Interviewer: How does a small protein grip a site that combines an exposed strand edge, which needs backbone hydrogen bonds, with a greasy helix face bordered by charges?

The target is TusD, a sulfurtransferase complex subunit from Buchnera aphidicola: MIYTIIVMGSIYGTENAISAFLFSSFLLKIRKNNINNIFFYCDGVLNGNKMFYIAKDEHNLIDSWYYLSKEFSINLNICSSAAYRRGVIDDDMALDLGFLHGNLHSAFKLTGLGTLVKSIFSSDRVVQF

The starting minibinder is: GKTKFILVTDPESFIEALEELIEEAEEDDDSDEEIIDALKELVQAIKEDGTFDYEEFIKALDQ

Designer: The binder pairs its strand with the target's Asp124, Val126 and Gln128, and sets three helices around the target's Phe23 and Phe26. All structures and binding outcomes here are computational estimates, and none has been measured.

Interviewer: The first trial combines Val8Ala in the binder's strand with Ala25Pro in its first helix. What happens?

Designer: It is expected to be a far weaker binder, with no reliable pose. Val8 rests against the target's Phe129 and Ala25 against its Ile30. Alanine offers less surface and proline disrupts helices, so either could be responsible.

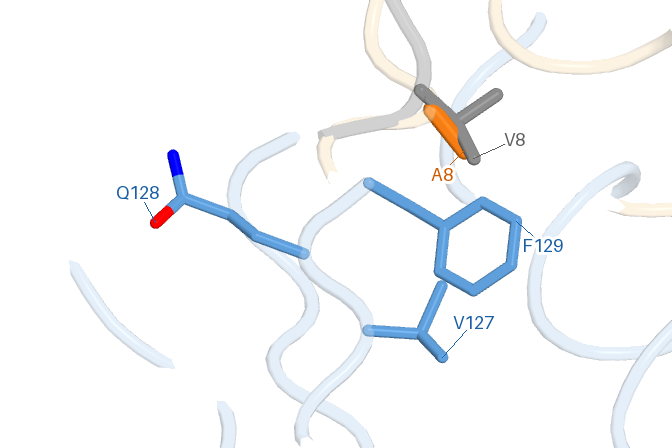
Val8Ala near target Val127, Gln128 and Phe129, with the old side chain gray, the new one orange and target residues blue. In every panel, a dashed line is a polar contact in that particular model; the discussion ignores those that don't recur across predictions.

Interviewer: What about Phe14Ala, in the first helix?

Designer: That is predicted to be severely damaging. The original ring lies against the target's Ser19, Phe23 and Phe129. A methyl group probably cannot fill that space, and no convincing complex emerges.

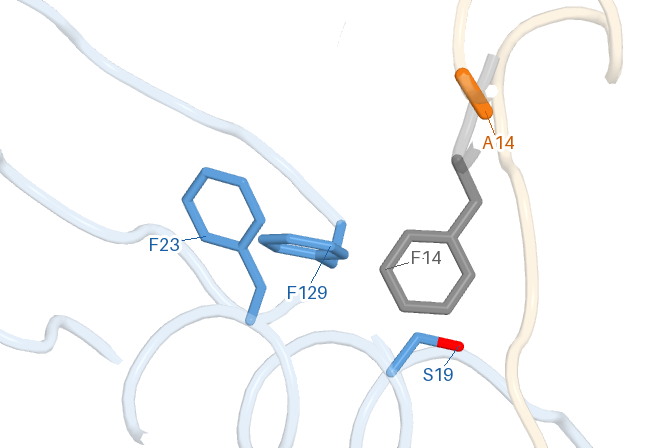
Phe14Ala laid onto the earlier pose, with target Ser19, Phe23 and Phe129.

Interviewer: And Glu20Gln with Leu21Ile, further along?

Designer: The pair is predicted to bind more weakly. Neutral glutamine gives up Glu20's salt bridge to the target's Arg125. Isoleucine keeps leucine's contacts with target Phe23, Leu27 and Ile30 and adds Phe26. The lost charge is a plausible cause, but isoleucine also suits helices less well.

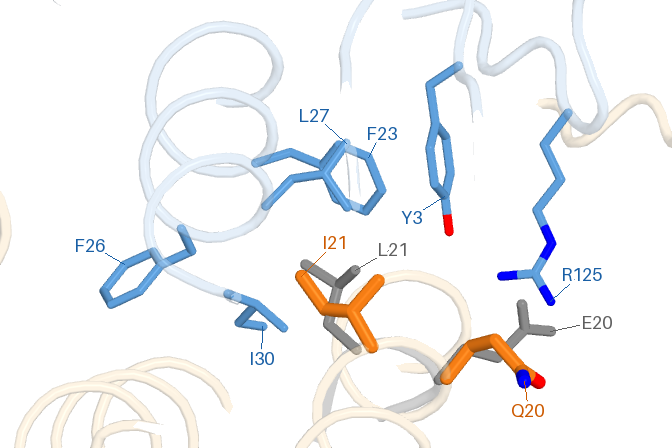
Leu21Ile and Glu20Gln with target Phe23, Phe26, Leu27, Ile30 and Arg125.

Interviewer: How do Ala17Val in the first helix and Leu61Val in the third fare?

Designer: They are predicted to be tolerated, with little change. Val17 still meets the target's Phe23. Val61 stays against target Ser25 and Phe26 and keeps the backbone hydrogen bond to Lys29, though it no longer nestles against that residue. The binder's Thr51 gains a hydrogen bond to target Glu15. The starting sequence remains the working design.

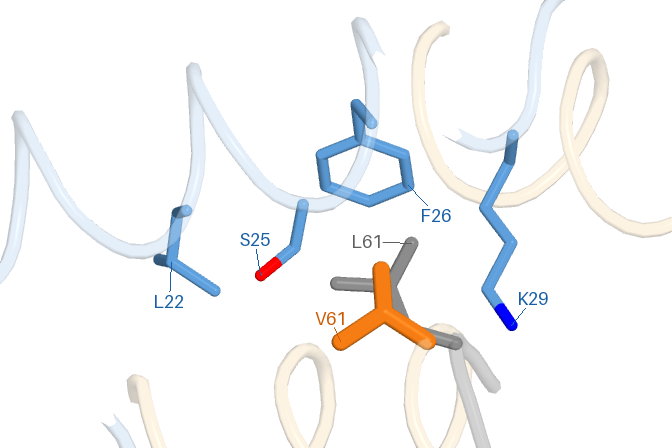
Leu61Val with target Leu22, Ser25, Phe26 and Lys29.

Interviewer: Suppose the swaps are Glu20Lys and Leu21Tyr.

Designer: Binding is predicted to be much weaker, and the pose is uncertain. Lysine puts a positive charge where glutamate paired with the target's Arg125, while tyrosine brings bulk and a hydroxyl to leucine's greasy patch. Their effects cannot be separated.

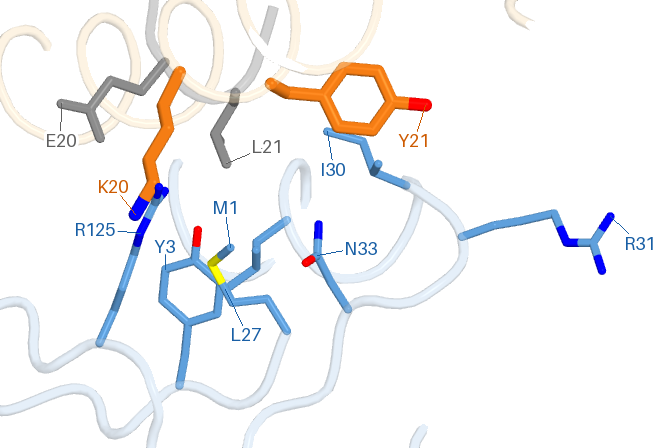
Leu21Tyr and Glu20Lys laid onto the earlier pose, with target Leu27, Ile30 and Arg125.

Interviewer: What does Lys4Asn do in the strand?

Designer: It is predicted to be neutral. Asparagine removes a positive charge near the target's Arg125 and retains the backbone bonds to Asp124 and Val126. That repulsion apparently costs little, and the swap is not kept.

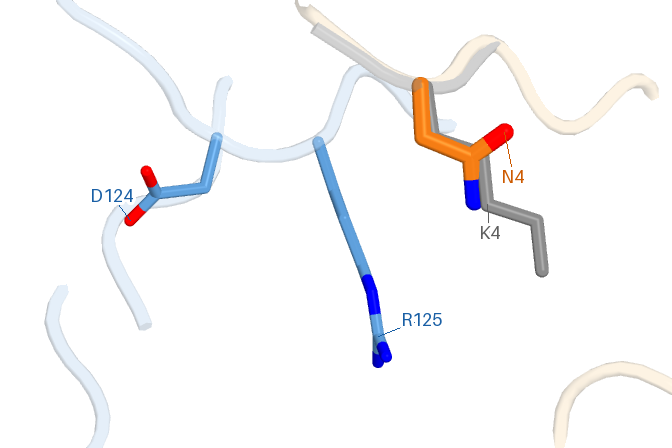
Lys4Asn with target Asp124 and Arg125.

Interviewer: And Val8Arg?

Designer: This variant is expected to be a much weaker binder. Valine bonds through its backbone to the target's Gln128 and leans on Phe129, whereas arginine yields no dependable pose. A long, charged side chain probably fits poorly in this nonpolar spot.

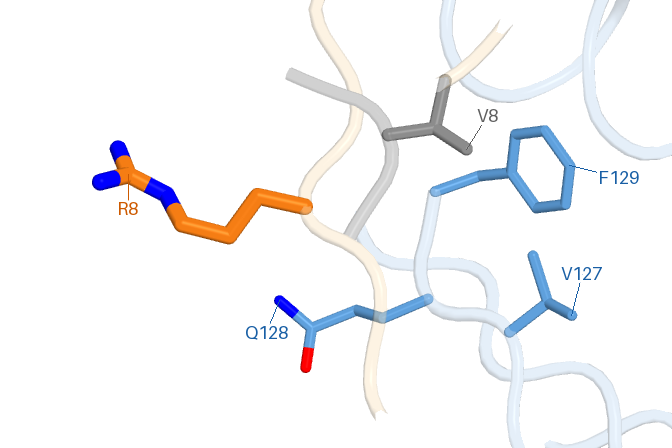
Val8Arg with target Val127, Gln128 and Phe129.

Interviewer: What follows from Phe14Leu with Leu61Phe?

Designer: Together they are predicted to be damaging. Leu14 reaches the target's Ser19 but neither Phe23 nor Phe129. Phe61 loses target Ser25 and the backbone bond to Lys29. Other third-helix residues gain contacts, evidently without compensating, and either swap could account for the decline.

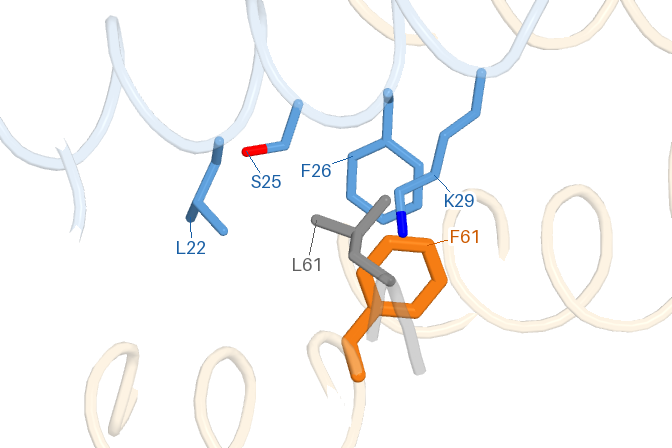
Leu61Phe with target Leu22, Ser25, Phe26 and Lys29.

Interviewer: How about Leu21His alone?

Designer: It is predicted to bind more weakly. The binder adopts a different pose, with histidine against the target's Leu113 instead of Phe23, Leu27 and Ile30. I infer that a polar ring suits the original patch poorly.

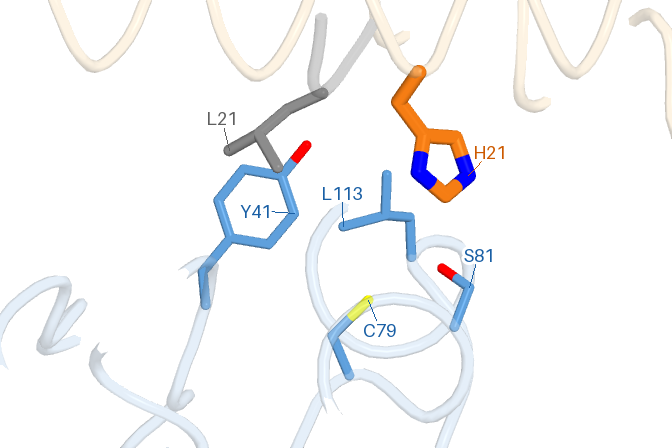
Leu21His with the old binder laid onto the new pose, near target Tyr41, Cys79, Ser81 and Leu113.

Interviewer: Take Lys4Arg with Phe52Tyr, in the loop before the third helix.

Designer: That combination is expected to be a far stronger binder, and becomes the working design. Arg4 keeps lysine's backbone bonds and still sits near the target's Arg125. Tyr52 retains the contact with target Leu22 and adds a hydrogen bond to Ser19, while the binder's Thr51 bonds to target Glu15. The hydroxyl may help, but neither swap is tested alone.

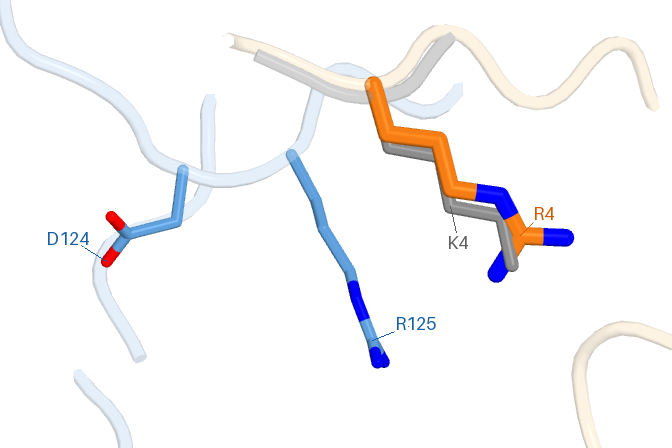
Lys4Arg with target Asp124 and Arg125.

Interviewer: From there, what do Ile6Val in the strand and Phe14Tyr do?

Designer: The prediction is weaker binding. Val6 preserves the strand pairing and the contact with the target's Val127. Tyr14 bonds to the backbone of target Ser19 but loses Phe23, and the binder's Thr51 releases target Glu15.

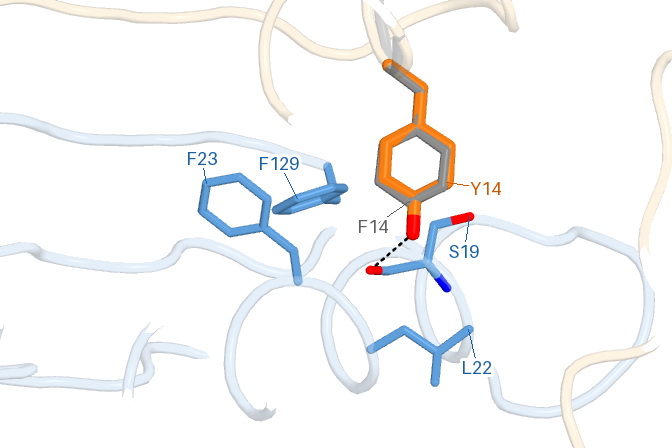
Phe14Tyr with target Ser19, Leu22, Phe23 and Phe129.

Interviewer: And Phe14Tyr by itself?

Designer: This too is predicted to be damaging. The ring keeps all three target partners and bonds to Ser19's backbone, though the Thr51 bond again disappears. Perhaps burying a hydroxyl costs more than its hydrogen bond repays.

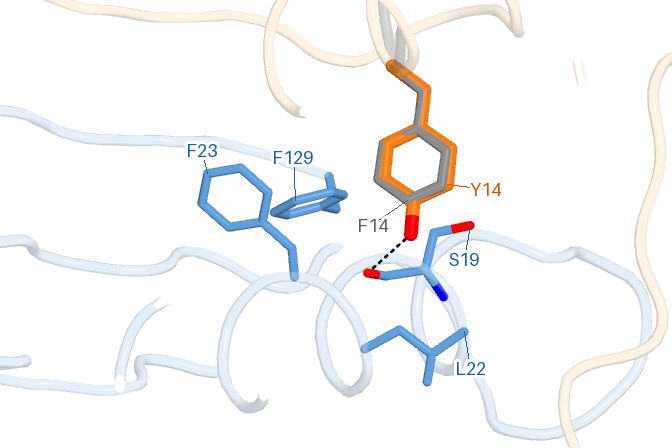
Phe14Tyr alone, with target Ser19, Leu22, Phe23 and Phe129.

Interviewer: What about Leu42Phe, in the second helix?

Designer: It is predicted to bind far more weakly. Leucine only grazes the target's Phe26 in the working design, while phenylalanine presses on both Leu22 and Phe26. However, the binder's Ala38, Thr51 and Tyr54 lose contacts with target Phe26, Glu15 and His59, respectively. The ring may wedge its neighbours out of place.

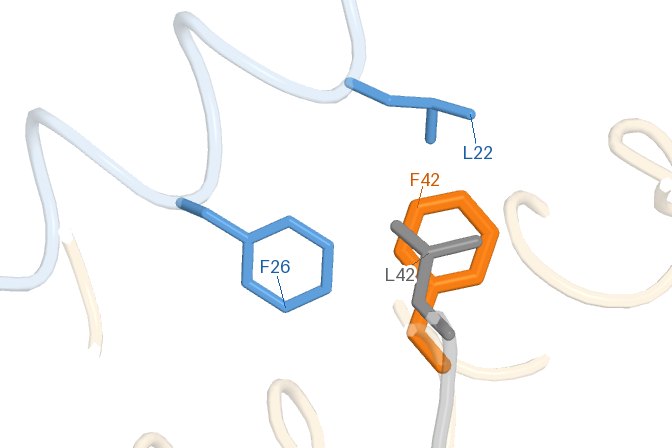
Leu42Phe with target Leu22 and Phe26.

Interviewer: And Leu39Ala, in the same helix?

Designer: That is predicted to be highly advantageous, and joins the working design. Alanine still touches the target's Phe26, which the binder's Ile22 now also reaches. The binder's Phe14 trades target Phe23 for Leu22, and Tyr52 settles against target Glu15, although Thr3 and Glu24 each lose a hydrogen bond. A smaller side chain may let the helices seat better.

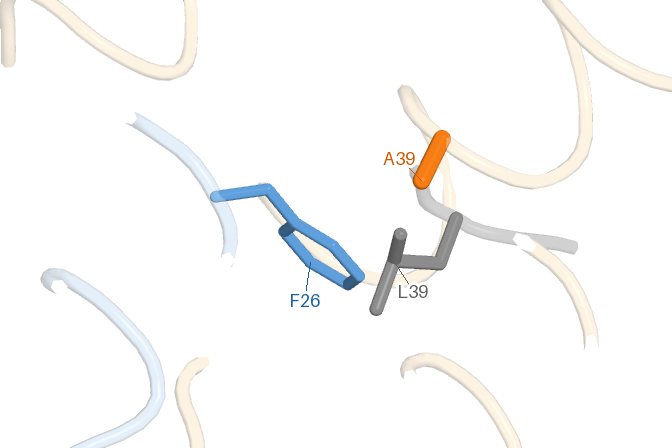
Leu39Ala with target Phe26.

Interviewer: On that background, what comes of Phe14Tyr with Ala38Leu?

Designer: It is expected to be a weaker binder. Tyr14 again bonds to the target's Ser19 backbone, and exchanges Leu22 for Phe23. Leu38 reaches target Phe26, where alanine had no lasting contact, but the binder's Ile22 loses it. Since the tyrosine was already unfavorable alone, leucine's share is unclear.

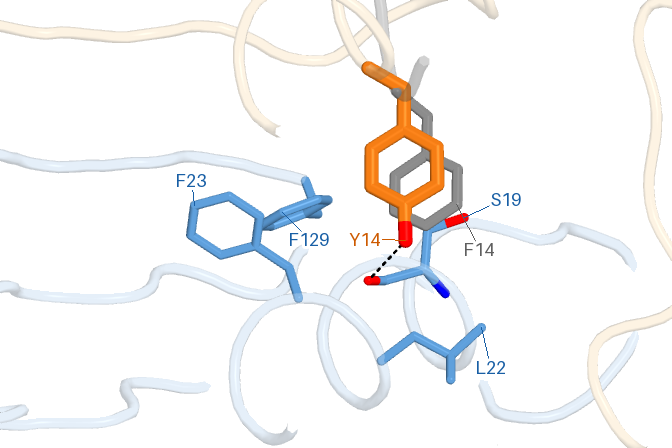
Phe14Tyr with target Ser19, Leu22, Phe23 and Phe129.

Interviewer: And Leu21Gln?

Designer: The swap is predicted to be damaging. Glutamine forms hydrogen bonds with the target's Tyr3 and Arg31 but gives up Ile30. The binder's Ala25 also loses that residue, and its Phe14 loses target Phe129. New polar bonds seem a poor trade for nonpolar packing here.

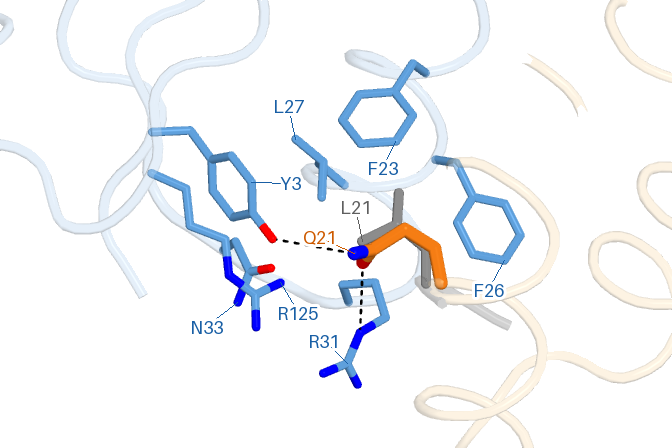
Leu21Gln with target Tyr3, Phe23, Phe26, Leu27 and Arg31.

Interviewer: Which design comes out best overall?

Designer: The one carrying Lys4Arg, Leu39Ala and Phe52Tyr, which has a confidently modelled interface and is predicted to bind far more tightly than the start.

Its sequence is: GKTRFILVTDPESFIEALEELIEEAEEDDDSDEEIIDAAKELVQAIKEDGTYDYEEFIKALDQ

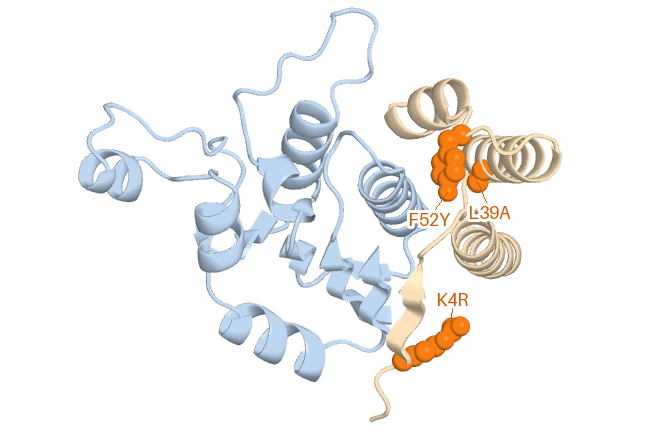
The final complex, with the target pale blue, the binder pale orange and changed side chains as orange spheres.

Interviewer: So what does this target want from a binder?

Designer: The predictions favor a strand paired with the target's Asp124, Val126 and Gln128, with a compact nonpolar residue like the binder's Val8 against target Phe129. They favor phenylalanine at binder position 14 over smaller or hydroxyl-bearing side chains, and leucine at 21 over polar ones. The binder's Glu20 seems worth keeping near target Arg125, though it was never changed alone.

Around the target's Phe26, fit appears to matter more than bulk: alanine is favored at binder position 39, and phenylalanine is best avoided at 42. Arg4 and Tyr52 are favored as a pair, although the tyrosine's bond to target Ser19 is absent from the final model. Above all, the predictions discourage disturbing the nonpolar contacts just to gain a hydrogen bond.